Q: The target is an archaeal DUF4258 domain-containing protein, possibly just one domain of it, and the binder is an antibody Fv.

Target: MNKKNSQRVHARRRAKLRYGIKLSRQRVQEIIKKIQRGRSKFVKRTSNTKSVFYVTCGDVKMKVVYDSKRKSIVTVLPLKY

Starting design: VH: QVQLVQSGAEVKKPGSSVKVSCKASGYTFTDSYIHWVRQAPGQGLEWIGWIYVSDGEIEYNEKFKGKATITADESTNTAYMELSSLRSEDTAVYYCARDNLDDYGVYWGQGTLVTVSS VL: DIQMTQSPSTLSASVGDRVTITCRSSQSIPEPLRNELREWYQQKPGKAPKLLIYKASNLQSGVPARFSGSGSGTEFTLTISSLQPDDFATYYCFQRPFPPYTFGQGTKVEVK

Modelled complex:
Amino acid sequence: MNKKNSQRVHARRRAKLRYGIKLSRQRVQEIIKKIQRGRSKFVKRTSNTKSVFYVTCGDVKMKVVYDSKRKSIVTVLPLKY
Amino acid sequence: QVQLVQSGAEVKKPGSSVKVSCKASGYTFTDSYIHWVRQAPGQGLEWIGWIYVSDGEIEYNEKFKGKATITADESTNTAYMELSSLRSEDTAVYYCARDNLDDYGVYWGQGTLVTVSS
Amino acid sequence: DIQMTQSPSTLSASVGDRVTITCRSSQSIPEPLRNELREWYQQKPGKAPKLLIYKASNLQSGVPARFSGSGSGTEFTLTISSLQPDDFATYYCFQRPFPPYTFGQGTKVEVK
Repeated sequence: MNKKNSQRVHARRRAKLRYGIKLSRQRVQEIIKKIQRGRSKFVKRTSNTKSVFYVTCGDVKMKVVYDSKRKSIVTVLPLKY
Repeated sequence: QVQLVQSGAEVKKPGSSVKVSCKASGYTFTDSYIHWVRQAPGQGLEWIGWIYVSDGEIEYNEKFKGKATITADESTNTAYMELSSLRSEDTAVYYCARDNLDDYGVYWGQGTLVTVSS
Repeated sequence: DIQMTQSPSTLSASVGDRVTITCRSSQSIPEPLRNELREWYQQKPGKAPKLLIYKASNLQSGVPARFSGSGSGTEFTLTISSLQPDDFATYYCFQRPFPPYTFGQGTKVEVK
């Protein structure tokens, strides 16, 4: 399993756990597009390639970690600290 | 062909409200971000907010929270912006503009002049 | 809030001149998103703005090749390599890393 696919599996698991949402490939692509097109809220940069955003998916607001090198969702964080 | 047609010019008294419409055609309305932008006479462009029609997500410029209310009606392919408690400084041309997540085209309505005078 | 500062505010030029307009943002945005979110608009009196440049350097369909865009760090530029009569207009930069979105204050390019 490549790194991008491993990240997707991990993010899907966390989304179910933390938000009760199934993060389909289609939903992941929508989240990525929203980040790339400025339709999200930047929270912070955590490394050279990773940043945290708030993004709405359907009717659920989520806190996600985006990998700008791989153009992928690394994981989903709880809304609270 | 993508087209946004806005409602006509309005003359309003201070303290009243106005609702500007933006009717869309030539694209899938539900995959659209509809933005509202104003331009006071002789001034630059100022972003008011947007609605993503697909999921109903709305964002406002903080300056316009409580002043502007953005809505959309899927059945008529029309977006609306209502301005409340009008003041003379709200006199401007108000534009709607459309983009989406999949392409980089941005299409503008013709603008609606709202004049607020006593 | 991200502030966008254009320079110059007004530019007097002749047909054939090379014109450069600069836009500076008050905050950096994450790489590589920086260029994805940079646009230039042209506006003539009584008309809606028209998109010229998207993704910092890509020409919108129908925009002449004399227009170009580039960007680095917190700055990005619009260049007109040889100004034509149709290019006398007001130009706005726009950068939208996240709401609220802000335009630059505009640059009026007028006949010298």

How does the antibody sit?

A: All structures and binding effects here are model predictions, not experimental findings. Numbering is sequential along each chain; binder residues carry VH or VL, and unlabelled residues are the target's.

The antibody surrounds a basic stretch where a helix, K33 to R37, runs into a loop, G38 to S40. VH L101 lies across K33, K34 and R37, and VH Y33 rests against R39. Salt bridges join VH D102 to K33, VH D55 and VH E57 to K34, and VH D99 to R39. The light chain covers F42, F53 and S68, with VL R96 near R37 and R39.

Q: Does VL P99->Q improve binding?

A: No, predicted binding declines sharply. The proline, in CDR-L3, only grazes G38 and S40, yet with glutamine the antibody cannot be placed reliably. Proline's rigid ring may help shape the loop.

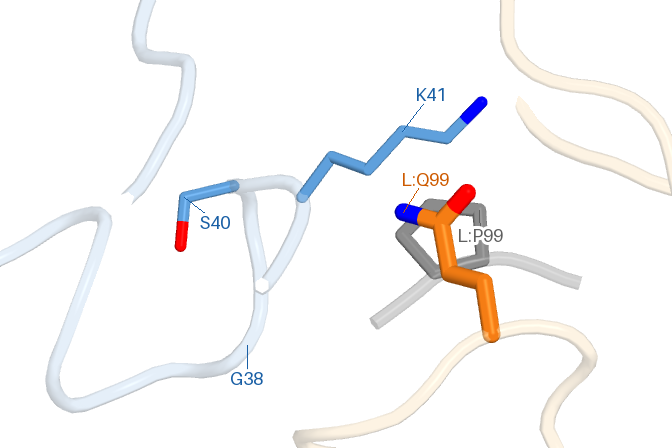
VL P99->Q near target G38, S40 and K41, with the old side chain gray, the new one orange and target residues blue. The close-ups each come from a single predicted structure, whose polar contacts are dashed; a bond that most other predictions lack is treated as absent in the text.

Q: Is VH D103->F favourable or unfavourable?

A: Unfavourable, in the prediction. Both residues make a backbone hydrogen bond with R37, so the contacts do not explain it. Losing a negative charge beside so basic a surface may be the cost.

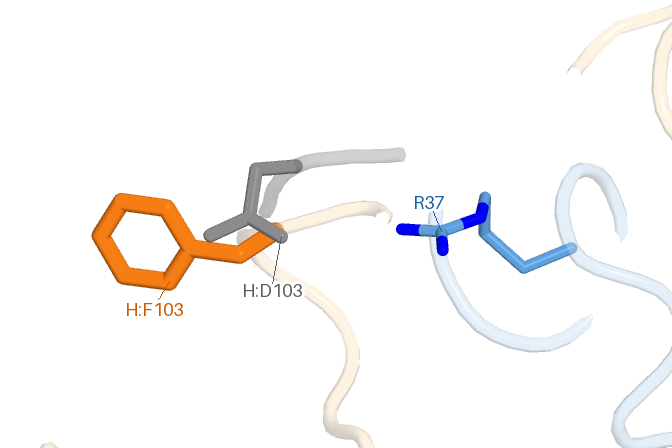
VH D103->F beside target R37.

Q: Do VH L101->D, VL E31->A and VL P32->W together make the binder less effective?

A: Yes, it is predicted to be far less effective, and no dependable binding arrangement emerges. The variant gives up the leucine covering the helix, a glutamate brushing R45 and a proline against S68. It cannot tell us which loss matters most.

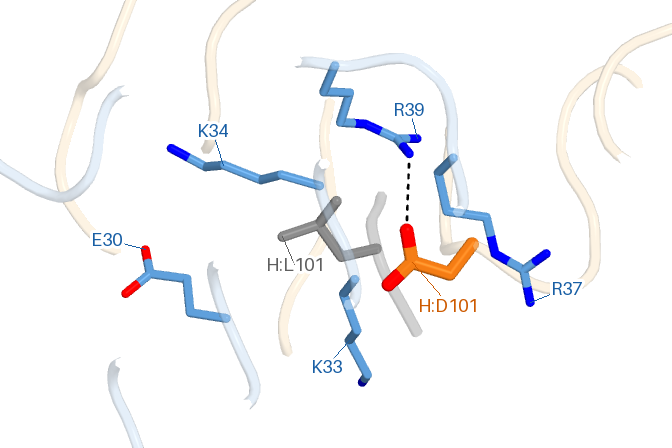
VH L101->D with target E30, K33, K34, R37 and R39.

Q: How would the binder fare with VH N100->S, VL P32->F and VL R96->G?

A: Likely better than the parent sequence, so all three are carried forward. Where the proline met only S68, VL F32 reaches I35, F53 and Y66 too, a hydrophobic patch suited to an aromatic ring. VL G96 removes a positive charge near R37 and R39, while VH S100 gives up a backbone hydrogen bond to R37 and makes only light contact. VL E36 now forms a salt bridge with R37, as VL L37 moves off it. Better packing and less repulsion are plausible reasons, but no change is isolated.

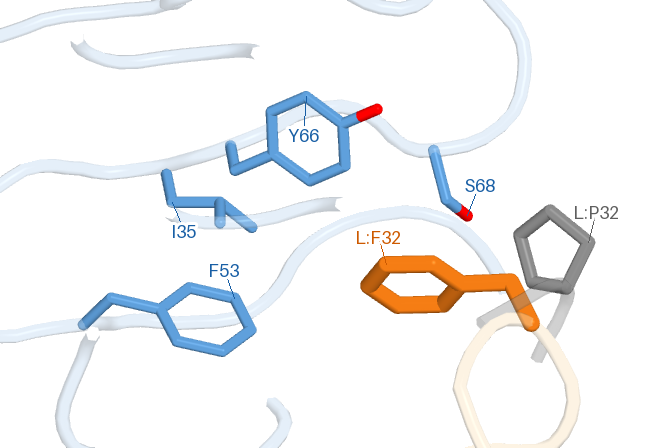
VL P32->F with target I35, F53, Y66 and S68.

Q: Does VH L101->D alone improve on this parent sequence?

A: No, computed binding falls steeply, and the complex no longer takes a trustworthy form. This CDR-H3 leucine lies against K33, K34, R37 and R39. Lysine and arginine have long hydrocarbon stems beneath their charges, which leucine probably covers in a way aspartate cannot.

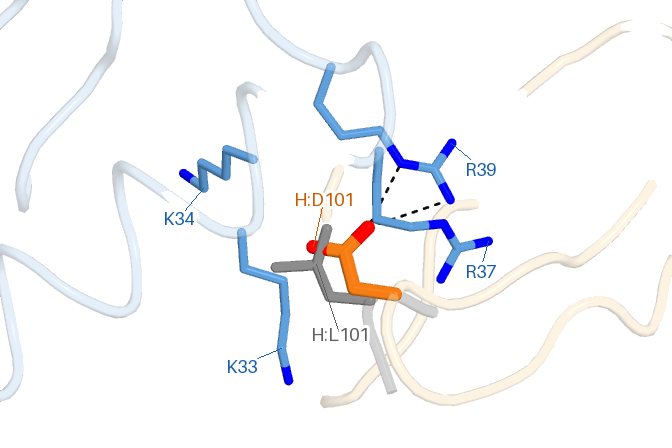
VH L101->D among target K33, K34, R37 and R39.

Q: Is VL P97->T favourable?

A: It is predicted to be unfavourable. The proline skims G38, R39 and S40, the threonine only G38. VL Y101 gains a hydrogen bond to R39, but VL F32 leaves I35 and VL E36 loses R37. The proline may be steadying the light chain's fit.

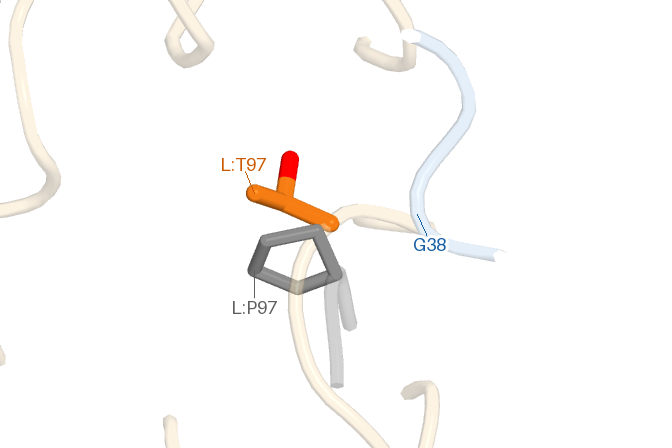
VL P97->T beside target G38.

Q: Do VH E59->Q, VH D99->Q and VL L37->W make the binder less effective?

A: Yes, much less effective in the model. VH Q59 loses the glutamate's salt bridge to K41, and VH Q99 holds R39 by a hydrogen bond instead of a salt bridge. The tryptophan trades leucine's contact with G38 for R37 and R39, and bonds to the R37 backbone. The lost charge pairs may outweigh this, though the ring could also be at fault.

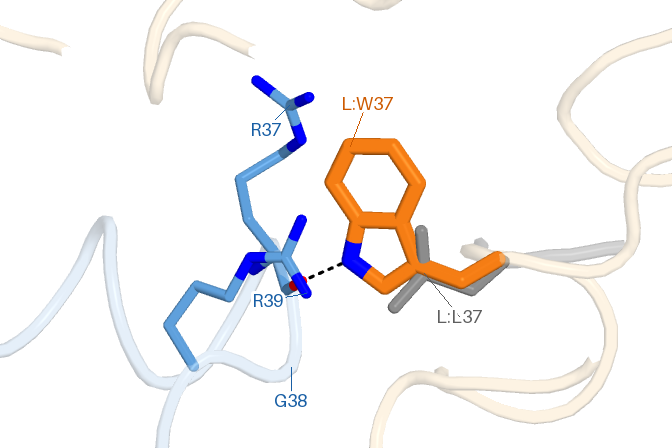
VL L37->W with target R37, G38 and R39.

Q: How would a variant with VH L101->S, VH Y104->K and VL P99->N fare?

A: Likely far worse than the parent sequence, with no credible placement on the target. It drops the central leucine, puts a positive charge where tyrosine leaned on R37, and replaces a proline near S40. Any of these could contribute.

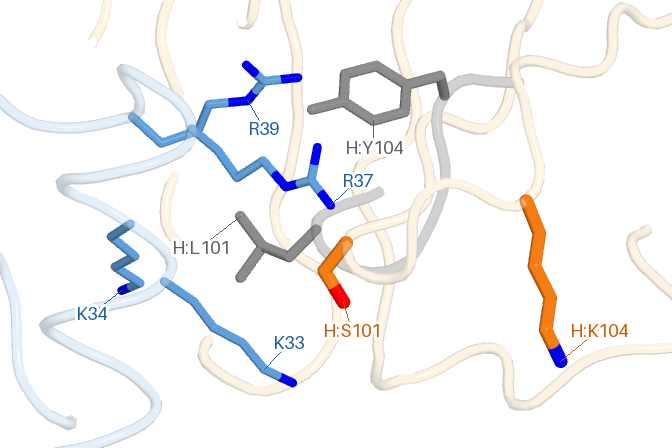
VH L101->S and VH Y104->K with target K33, K34, R37 and R39.

Q: Does VH L101->E improve binding?

A: No, predicted binding drops heavily, and the antibody again has no reliable position. Glutamate reaches further than aspartate but does no better at replacing leucine against K33, K34, R37 and R39. Despite all that positive charge, the spot seems to call for a hydrophobic side chain.

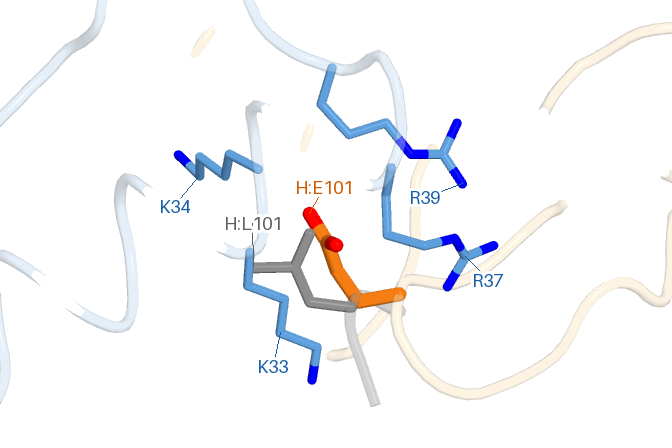
VH L101->E among target K33, K34, R37 and R39.

Q: Is VL Y101->G favourable or unfavourable?

A: Favourable, by the prediction, and it joins the parent sequence. The tyrosine's hydrogen bond to the G38 backbone goes, and glycine makes no lasting contact. Elsewhere, VH E59 gains a salt bridge with K61 and VH E57 loses its hydrogen bond to T56. Removing the ring may let CDR-L3 settle closer to the target's loop, as VL F98 now bonds backbone to backbone with G38 and S40.

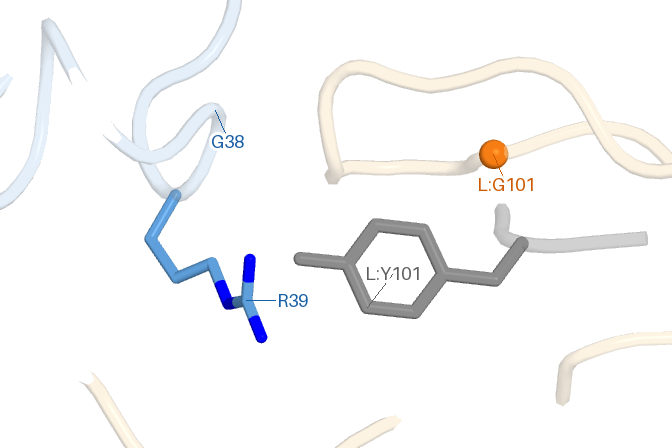
VL Y101->G near target G38 and R39.

Q: Do VL E36->D, VL P97->M and VL P99->Q make the binder less effective?

A: Yes, it is expected to be less effective. The aspartate loses the salt bridge to R37, the methionine loosens contact with G38, and the glutamine leaves K41 to bond with the G38 backbone. The antibody shifts: VH D99 gains a salt bridge to R37, but VH E59 loses K61 and VL F32 moves off I35 and onto F42. The separate effects are unclear.

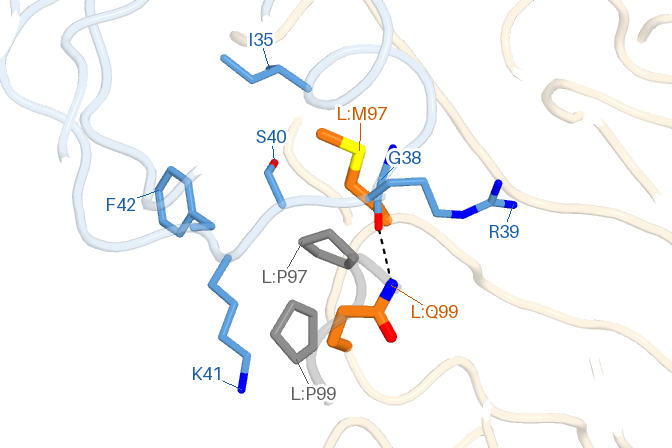
VL P99->Q and VL P97->M with target I35 and G38 through F42.

Q: Were the binder to carry VH S32->D, VH D55->N and VL P99->Q, how would it fare?

A: Likely worse than the parent sequence. Neither residue at VH 32 engages the target. VH N55 swaps a salt bridge with K34 for a hydrogen bond to the G58 backbone, and VH E57 loses K34 too. VL Q99 bonds to the S40 backbone instead of resting on K41. Leaving K34 without those acidic partners may be part of the cost.

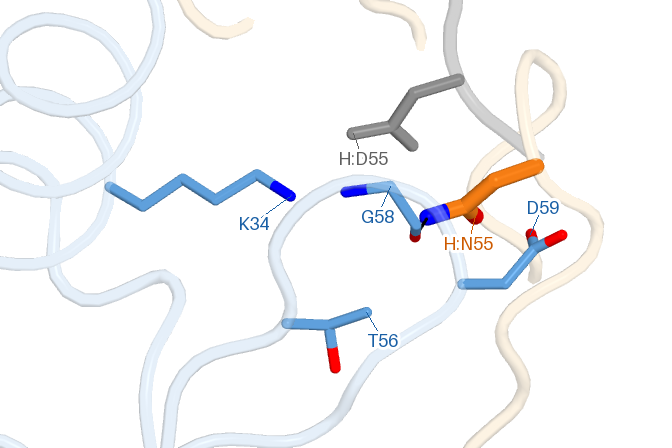
VH D55->N with target K34, T56, G58 and D59.

Q: Do VH Y33->T, VH E59->I and VH D102->T improve binding?

A: No, modelled binding declines greatly. VH T33 hardly reaches R39, which the tyrosine lay against, and the other changes remove salt bridges to K61 and K33. Each gives up an interaction with a basic residue, so the blame may be shared.

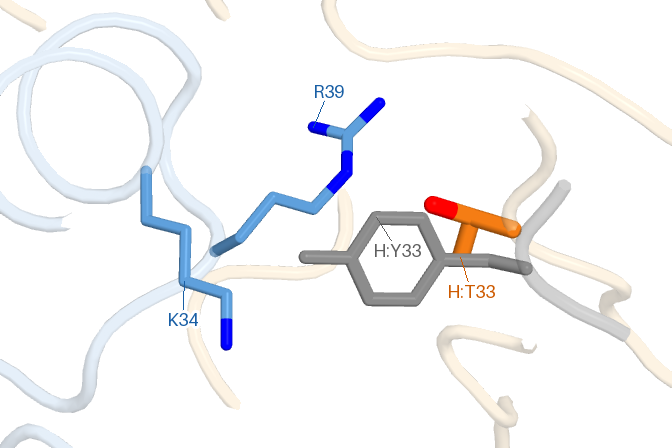
VH Y33->T near target K34 and R39.

Q: Is VH Y33->D favourable?

A: It is strongly unfavourable in the prediction. The aspartate still touches R39 and even adds a salt bridge, while VH E59 loses K61. Arginine's flat, charged end can stack against an aromatic ring, and since VH D99 already offers R39 a negative charge, the CDR-H1 tyrosine is probably worth more than another acid.

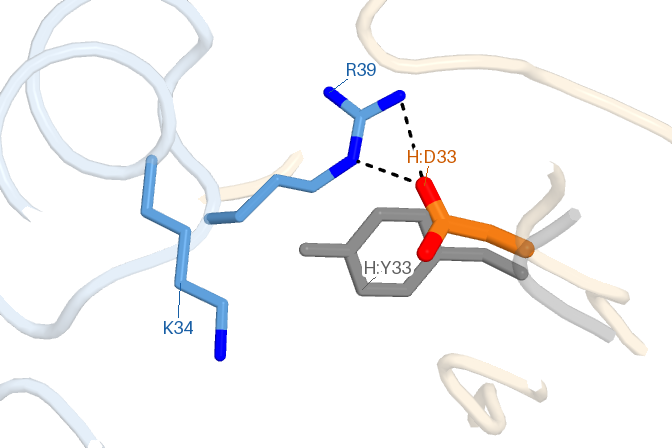
VH Y33->D near target K34 and R39.

Q: Do VH Y52->L, VH D99->E and VL L37->Y make the binder less effective?

A: Yes, far less effective as computed, with no convincing bound structure. The variant removes the ring against K34, lengthens the acid paired with R39, and enlarges the residue against G38 and R39. Crowding around R39 is possible, but there are no dependable contacts to confirm it.

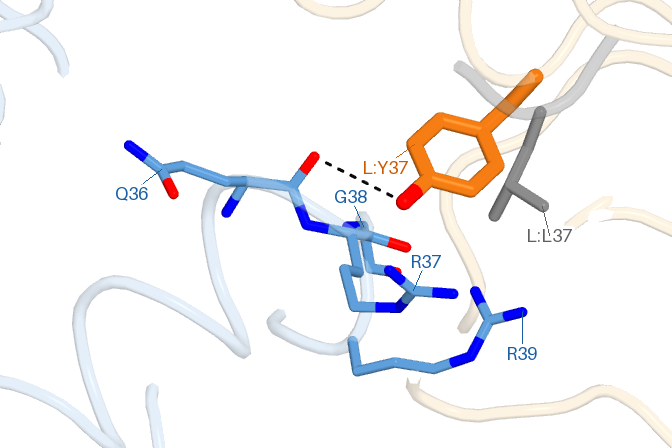
VL L37->Y with target Q36, R37, G38 and R39.

Q: How would the binder fare with VL E36->D alone?

A: Likely worse than the parent sequence. The CDR-L1 glutamate lies along R37 and forms a salt bridge with it, whereas aspartate merely brushes Q36. VL L37 moves onto R37, but VL F32 loses I35 and VH E59 loses K61. The charge is unchanged, so being one carbon shorter appears to matter.

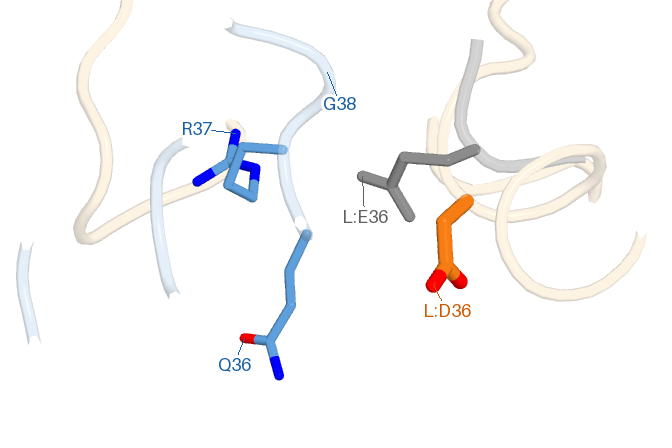
VL E36->D with target Q36, R37 and G38.

Q: Do VL P97->M, VL F98->Q and VL P99->D improve binding?

A: No, predicted binding declines by a wide margin. The methionine moves from G38 to F42, and the aspartate keeps only faint contact with K41. The glutamine meets K41 and F42, bonding to the latter's backbone, but the backbone bonds to G38 and S40 are gone. Contacts with I35, R37 and K61 are lost elsewhere. Replacing both prolines and the residue between them probably reshapes CDR-L3.

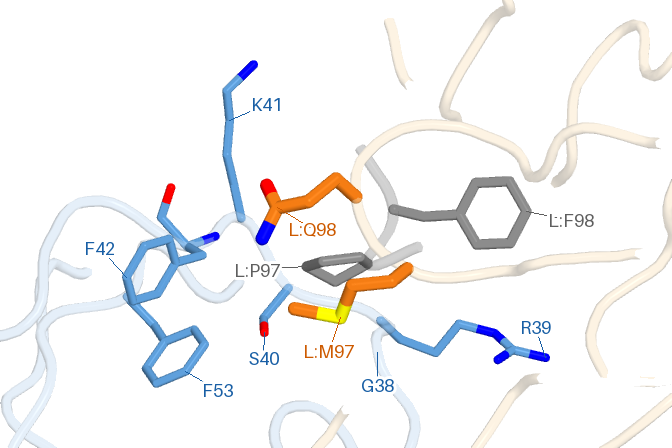
VL F98->Q and VL P97->M with target G38 through F42 and F53.

Q: Which design comes out best overall?

A: The one carrying VH N100->S, VL P32->F, VL R96->G and VL Y101->G. It is predicted to bind far better than the start, with moderate confidence in the modelled interface.

Final design: VH: QVQLVQSGAEVKKPGSSVKVSCKASGYTFTDSYIHWVRQAPGQGLEWIGWIYVSDGEIEYNEKFKGKATITADESTNTAYMELSSLRSEDTAVYYCARDSLDDYGVYWGQGTLVTVSS VL: DIQMTQSPSTLSASVGDRVTITCRSSQSIPEFLRNELREWYQQKPGKAPKLLIYKASNLQSGVPARFSGSGSGTEFTLTISSLQPDDFATYYCFQGPFPPGTFGQGTKVEVK

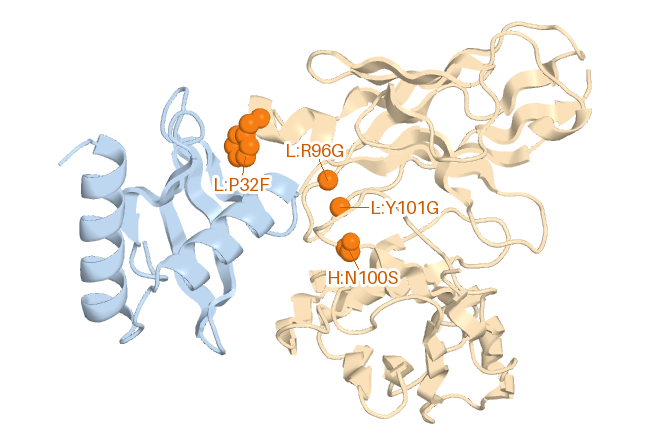
The whole final complex, with the target pale blue, the binder pale orange and side chains that differ from the start as orange spheres.

Q: What does this target want from a binder?

A: The predictions favor hydrophobic and aromatic cover for its basic side chains, with acids around the edges. VH L101 across K33, K34, R37 and R39 and VH Y33 against R39 have the clearest support, joined by VH W50, VH Y52 and VH Y104. Among the acids, VL E36 needs its full length to reach R37, and VH D103 is preferred to phenylalanine. VH D102 pairs with K33, VH D55 and VH E57 with K34, VH D99 with R39 and VH E59 with K61, though none of these is tested alone.

In the light chain, the predictions favor prolines at VL 97 and VL 99 and glycine at VL 101. They also favor a ring at VL 32 against I35, F53 and Y66, with no positive charge at VL 96, though those changes come as a group with VH S100.

What they disfavor is shortening VL E36, replacing those prolines, and above all putting an acid at VH 101 or VH 33 simply because the target is positively charged.